Substitutions in a nanobody against a Roseovarius phage tail assembly protein

The nanobody covered a mostly helical surface of the phage tail assembly protein from Roseovarius sp. HI0049, where alanines and phenylalanines lay among charged residues, along with the target's C-terminal tail. None of these binders was made or assayed, so all structures and binding effects are predictions.

Target: MTKLKLEVPISHGGRTIRAVRIRRIPNRYIPKLCRAAEGDAFGFAEVAVALMTRLPEEVVGEFDAADFKRLALMLDRAIPKKLTTR

Starting nanobody: QVQLQESGGGLVQAGGSLRLSCAASGTTISTIYTGWYRQAPGKERELVASIPTSRLTVYADSVKGRFTISRDNAKNTVYLQMNSLKPEDTAVYYCAVADIRPGRSSGGRYYWGQGTQVTVSS

In silico complex, binder last:
């Protein structure tokens, strides 16, 4: 289990989020990931990071840009196998 | 600054093949979203193929099984191998990379090459 400390903590629902866990994306969500990949790069990244961190997309959308980019670079670790959509 | 240069376009007969190249500078393509888009006259630019991460490759339905996207990290270059070309594939083809940010509208951007013309004759 990998933890990533946010450089810029965020608030959601009265909580402060200071770190996130990097988790493998469960196989049951792979279809959702693939559908997002058919859209634009930003929508895909937001869906993928949300699945990887087990956080809602609206929470992930509040991350500092540098923190989000660090998380997006870790997506290969969360995706269980090489995939081709369609 | 990020710069992308496409090459490999041209005129080809239907059923033929072309290989497009996109040389990148000012960024490292192995660490970012890369893709190929195309735009025919009077139409909107559409996704052809992309590599959102090194573990995932995406193709438009219209090109699946005929086109292959790949990249060579040592040359910092992304490729599009186009086989079994059809007149409907005629378009200007653009290489793209994305500076990814959270919340789709919060300042993320695509960087585009100048494009390379592909013309497929009957």
């Amino acid at each position: 289990m990998t933890k990533l400390k946010l450089e810029v903590p965020i608030s959601h629902g009265g909580r402060t989020i200071r770190a996130v866990r990097i988790r493998r994306i469960p196989n049951r969500y792979i279809p959702k990931l693939c559908r997002a990949a058919e859209g634009d790069a930003f929508g895909f990244a937001e869906v993928a990071v949300a699945l990887m961190t087990r956080l809602p997309e609206e929470v992930v959308g509040e991350f500092d840009a540098a923190d989000f980019k660090r998380l997006a670079l870790m997506l290969d670790r969360a995706i269980p196998k090489k995939l081709t959509t369609r | 600054q990020v710069q992308l240069q496409e090459s490999g376009g041209g005129l080809v007969q239907a059923g033929g093949s072309l290989r497009l190249s996109c040389a990148a500078s000012g960024t490292t393509i192995s660490t970012i979203y890369t893709g190929w888009y195309r735009q025919a006259p009077g139409k909107e630019r559409e996704l052809v193929a992309s590599i959102p991460t090194s573990r995932l490759t995406v193709y438009a339905d219209s090109v699946k099984g005929r086109f292959t996207i790949s990249r060579d990290n040592a040359k910092n270059t992304v490729y599009l191998q186009m086989n079994s070309l059809k007149p409907e594939d005629t378009a200007v083809y653009y290489c793209a990379v994305a500076d990814i940010r959270p919340g789709r509208s919060s300042g993320g951007r695509y960087y585009w090459g100048q494009g390379t013309q592909v013309t497929v004759s009957s």

Numbering is sequential along each chain and follows no antibody scheme. At the start, the binder's CDR2 touched target A37, F44 and D76 and paired with the tail backbone at L83 and T85. CDR3 lay over target A41, F42, A45, A65 and F68, while CDR1 reached target A41 and L73.

The mutant carrying G108V and Y110M was a predicted regression from the starting design. In CDR3, Y110 had rested against target A41 and F42 and hydrogen-bonded to the A41 backbone, while G108 only grazed F42. Methionine has neither tyrosine's ring nor its hydroxyl, a plausible cost, but the mutant could not be placed reliably on the target and either substitution could have been responsible.

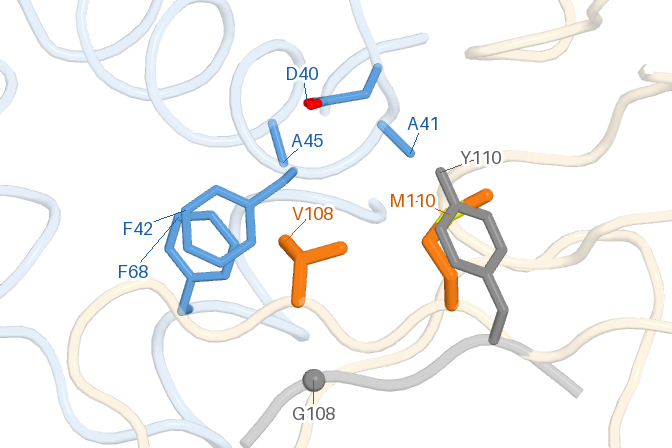
Y110M and G108V near target D40, A41 and F42, with old side chains in gray, new ones in orange and target residues in blue. Here and below, any dashes link polar atoms that lie close in one sampled model; a bond that most other predictions lack is treated as absent in the text.

With R55A, the binder's modelled hold on the target loosened. This CDR2 arginine had stretched along target D76, I79 and K81 and hydrogen-bonded to the backbone of I79 and P80. Alanine kept only the I79 contact and the main-chain pairing with target L83. Binder Y59 gained a backbone bond to target T85, but that apparently did not make up for the lost reach.

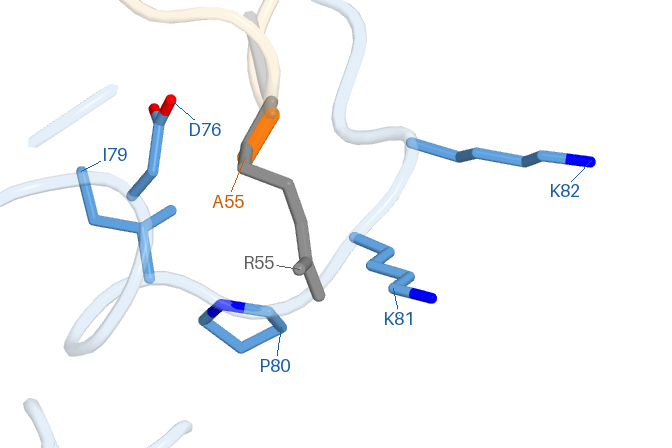
R55A beside target D76, I79, P80 and K81.

With S54W and Y110M introduced, predicted affinity fell. S54 in CDR2 had hydrogen-bonded to target D76 through both backbone and side chain, and tryptophan may have been too bulky there. However, the binder also gave up the Y110 ring against target A41 and F42, and no dependable model of the complex emerged to show what had happened.

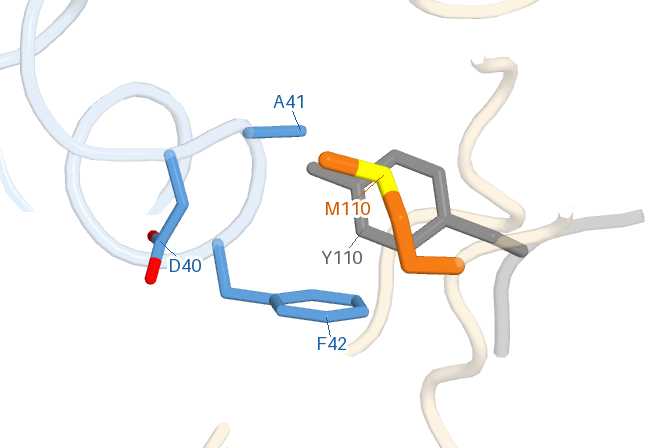
Y110M beside target D40, A41 and F42.

T31S amounted to no real predicted change from the running best, still the starting design. Serine touched target L73 as threonine had, suggesting that the extra methyl group at this CDR1 position mattered little. The substitution was not kept.

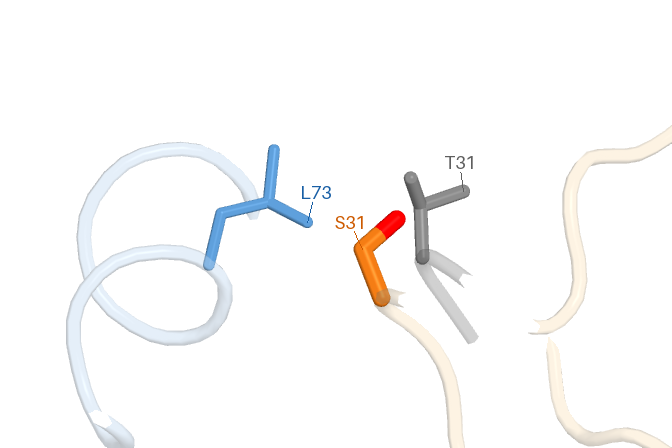
T31S next to target L73.

With Y33F and I100W, the computed hold was essentially unchanged, and neither was carried forward. In CDR1, F33 still met target A41 without the hydroxyl. In CDR3, tryptophan retained target A45 and F68 and added F42 and K69, but binder P102 left target G61 and F68, and binder G103 lost its backbone bond to target E46. The larger ring's gains may have been offset by its neighbours' losses.

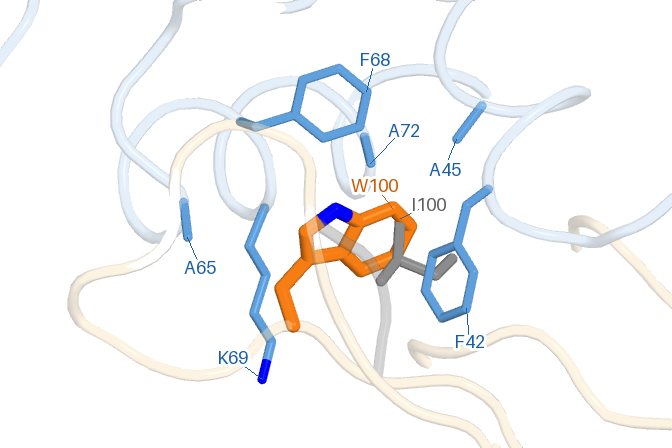
I100W among target F42, A45, F68 and K69.

With S54L and G103D introduced, expected affinity fell. Leucine could not supply serine's side-chain hydrogen bond to target D76, and aspartate put a negative charge where the CDR3 backbone had bonded to the acidic target E46. Either could have hurt, though the binding geometry was too uncertain to confirm those explanations.

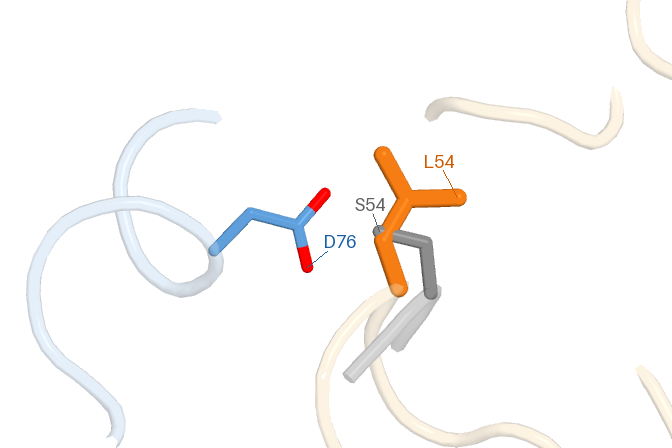
S54L next to target D76.

R55F with R101L was a predicted step back from the running best. Phenylalanine still lay against target D76 and K81 but made none of R55's hydrogen bonds, and nearby binder T53 lost its bond to D76. In CDR3, L101 touched target K69 where arginine had touched A65. Together with R55A, this suggested that position 55 needed a polar tip as well as size, although R101L may have contributed.

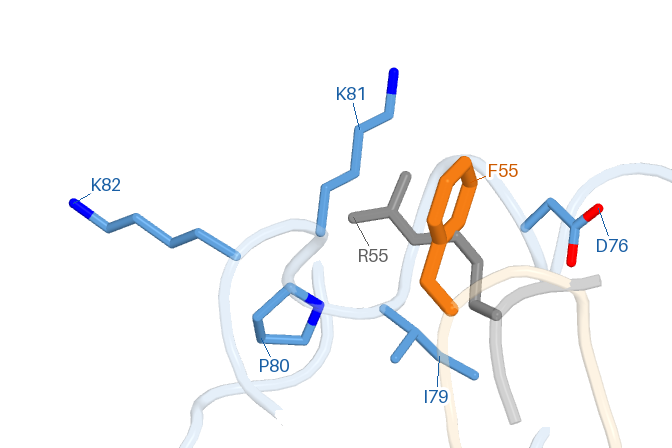
R55F beside target D76, I79, P80 and K81.

With T57L and P102S, the modelled hold tightened, and this mutant became the running best. In CDR2, leucine added a contact with target K82 and kept the main-chain pairing with T85, though not with L83. Serine gave up proline's contacts with target G61, A65 and F68, yet binder I100 reached target F44, binder R101 reached target A72, and framework L47 met target E38. Removing the proline may have let CDR3 settle differently, but neither substitution was tried alone.

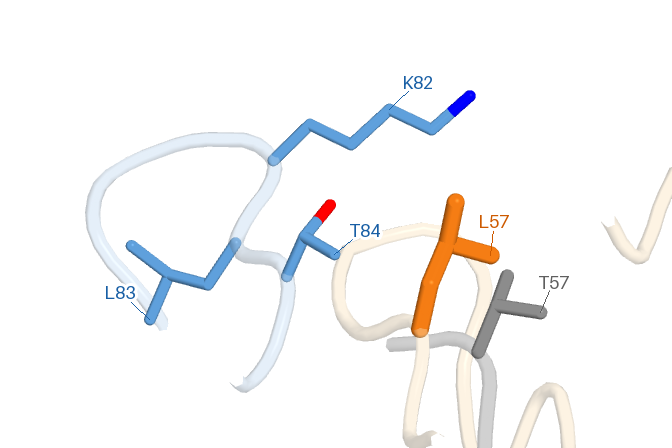
T57L alongside target K82, L83 and T84.

With L57P introduced into that new background, predicted affinity fell sharply. The contact with target K82 and the backbone bond to T85 both vanished, and binder R55 stopped leaning on target D76. Proline lacks an amide hydrogen and restricts the backbone, so it probably disrupted the strand-like pairing between CDR2 and the tail.

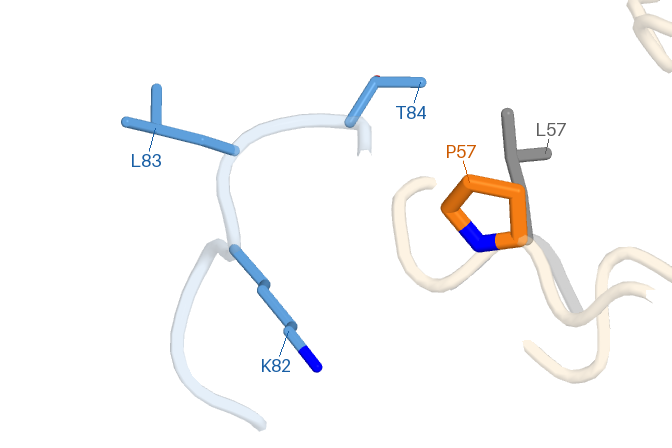
L57P alongside target K82, L83 and T84.

The T53R and L56R mutant was a large computed regression from the running best. Both original CDR2 residues had sat against target F44, with T53 also touching I79. Long, charged side chains would be hard to bury on that hydrophobic patch, which is a likely explanation, although no trustworthy bound arrangement was found.

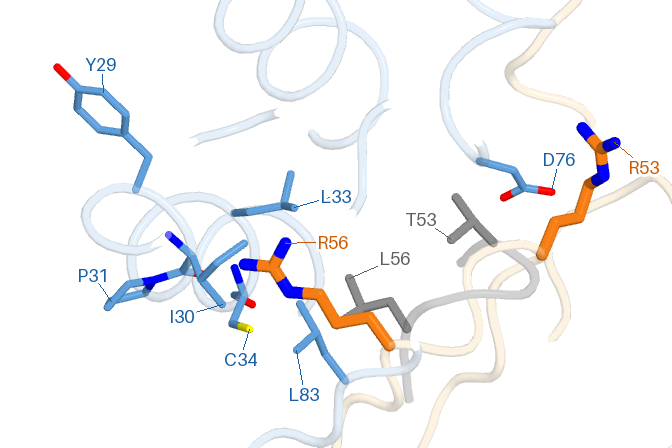
L56R and T53R, laid onto the earlier design's pose, with target Y29, L33, C34, D76 and L83.

With Y59F and A98N, the predicted hold loosened greatly. In CDR2, Y59 had only skimmed the target, whereas F59 touched target T84 and made a backbone bond to T85. In CDR3, A98 had sat against target F42, but asparagine met A41 instead, and binder Y110 lost F42 too. Target A37 also exchanged binder V58 for P52. A larger, polar residue disturbing the packing around F42 seemed the likelier cause, though the pair could not establish that.

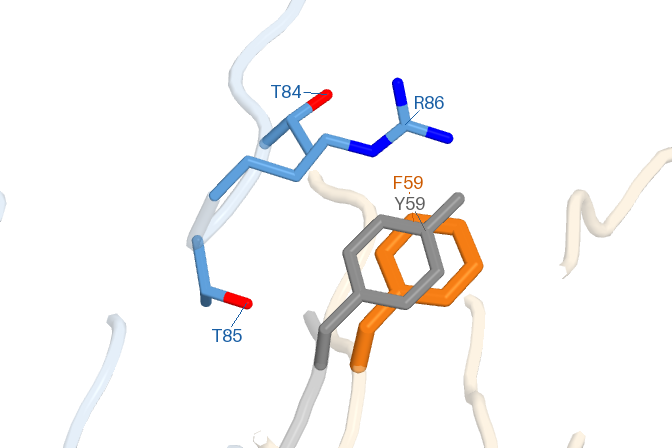
Y59F near target T84, T85 and R86.

With L57S and I100L introduced, computed affinity fell. Serine lost the contact with target K82 while pairing with the backbone of L83 and T85. L100 kept target A41 and A45 but traded F44 for F42. These modest rearrangements did not clearly explain the result.

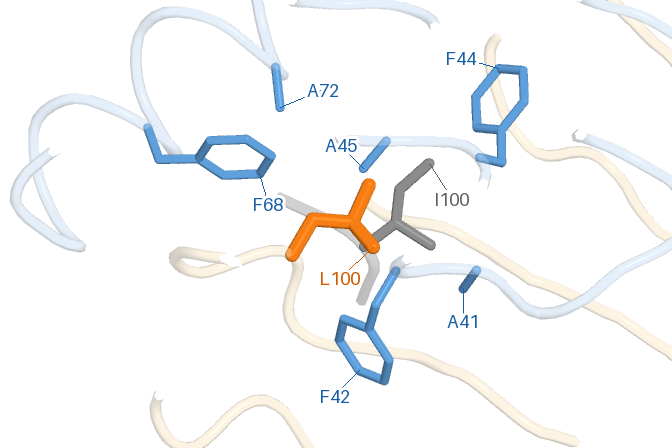
I100L among target A41, F42, F44 and A45.

G103R was a predicted improvement on the running best and was carried forward. Glycine had merely brushed target F42 and F68. Arginine extended from CDR3 along target E46 and F68 and hydrogen-bonded to the backbone of V60, G61 and F63. Those residues lie at the end of a helix, where free carbonyls suit a positively charged donor, and the nearby acidic E46 probably helped.

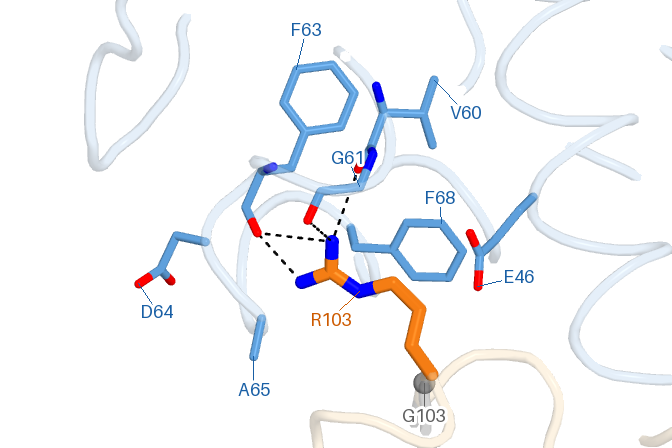
G103R with target E46, V60, G61, F63 and F68.

With G108Y, the modelled hold loosened markedly. Tyrosine made fuller contact with target F42 than glycine had, but binder Y110 lost a hydrogen bond to target D40, and binder R103 shifted from target E46 toward A65. Since the earlier mutant containing G108V had also fared worse, CDR3 may have needed glycine's small size or backbone freedom here.

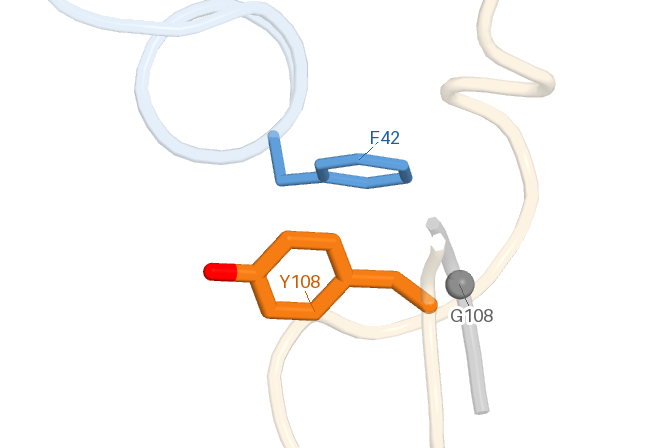
G108Y next to target F42.

With S54A and R109H introduced, expected affinity held about steady, and neither was kept. Alanine lost the side-chain bond to target D76 but preserved the backbone one, while CDR3 position 109 stayed at the fringe of target F42. The serine hydroxyl therefore looked dispensable, and any harm from tryptophan or leucine at 54 more likely came from bulk.

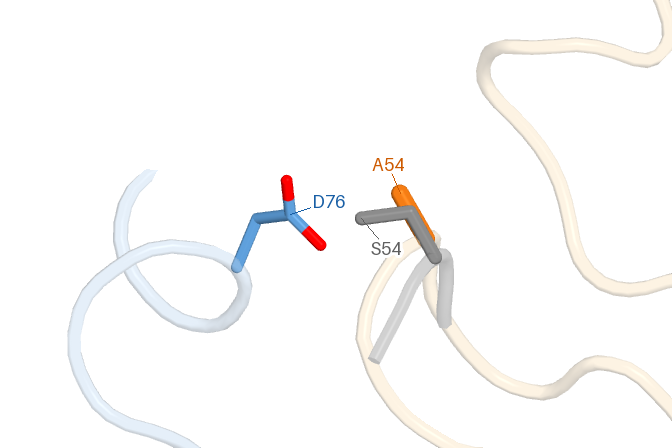
S54A next to target D76.

R103V was a steep predicted regression from the running best. Valine touched target A65 and F68 but lost E46 and the hydrogen bonds to V60, G61 and F63, and binder Y110 no longer bonded to target D40. Hydrophobic contact alone apparently could not replace arginine's length and polar tip.

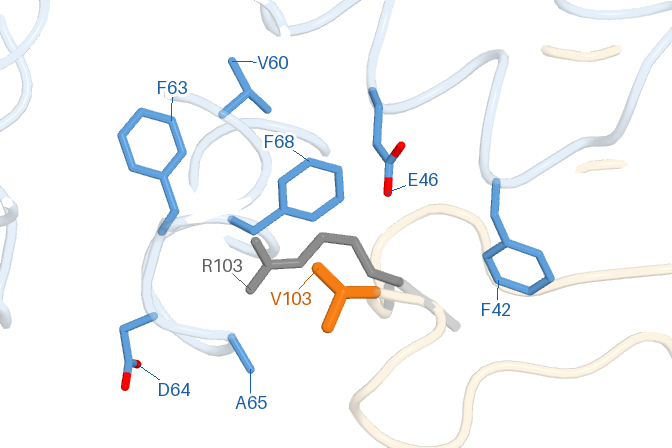
R103V with target E46, V60, F63, A65 and F68.

With P52V and R55K, the computed hold tightened, and both CDR2 substitutions were kept. Valine retained proline's contact with target F44 and added A37. Lysine, unlike alanine or phenylalanine, hydrogen-bonded to the backbone of target D76 and I79, as arginine did in the running best. It lost target R77 and K81, and its main-chain pairing moved from K82 to L83. The gain came despite lysine lying near the like-charged target R24 and binder L47 leaving target E38, and it could not be assigned to either substitution alone.

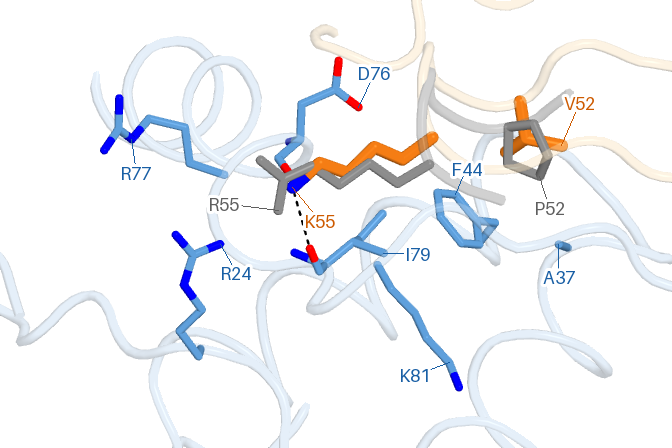
R55K and P52V with target R24, A37, F44, D76 and I79.

That mutant was the best overall, carrying P52V, R55K, T57L, P102S and G103R. It was predicted to bind far better than the start, with a confidently modelled interface.

Final nanobody: QVQLQESGGGLVQAGGSLRLSCAASGTTISTIYTGWYRQAPGKERELVASIVTSKLLVYADSVKGRFTISRDNAKNTVYLQMNSLKPEDTAVYYCAVADIRSRRSSGGRYYWGQGTQVTVSS

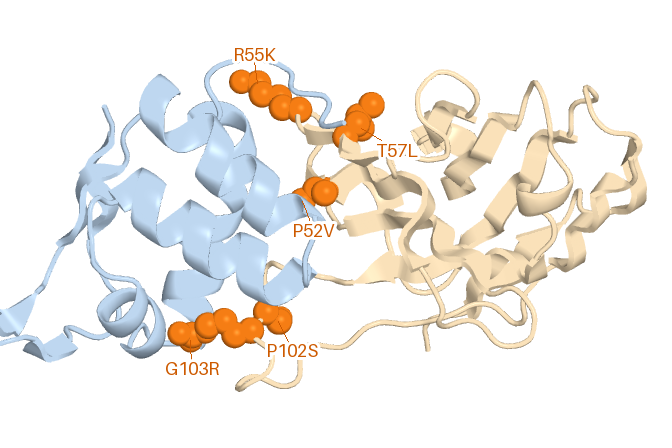
The final complex, with the target in pale blue, the binder in pale orange and side chains that differ from the start as orange spheres.

In CDR2, the predictions favored uncharged packing residues, V52, T53 and L56, around target F44, a small residue at 54 beside target D76, and a long hydrogen-bond donor, lysine or arginine, at 55. Position 57 needed a backbone able to pair with the target's tail, and the best designs had leucine there. In CDR3, the clearest preference was for arginine at 103, reaching the backbone of target V60, G61 and F63. The favored designs also kept A98, I100 and Y110 over the target patch from A41 to A45, with glycine at 108.

Single substitutions argued against proline at binder position 57, valine at 103, tyrosine at 108 and alanine at 55. Paired ones argued, less certainly, against arginines at 53 and 56, bulk at 54, phenylalanine at 55, asparagine at 98, an acid at 103 and methionine at 110.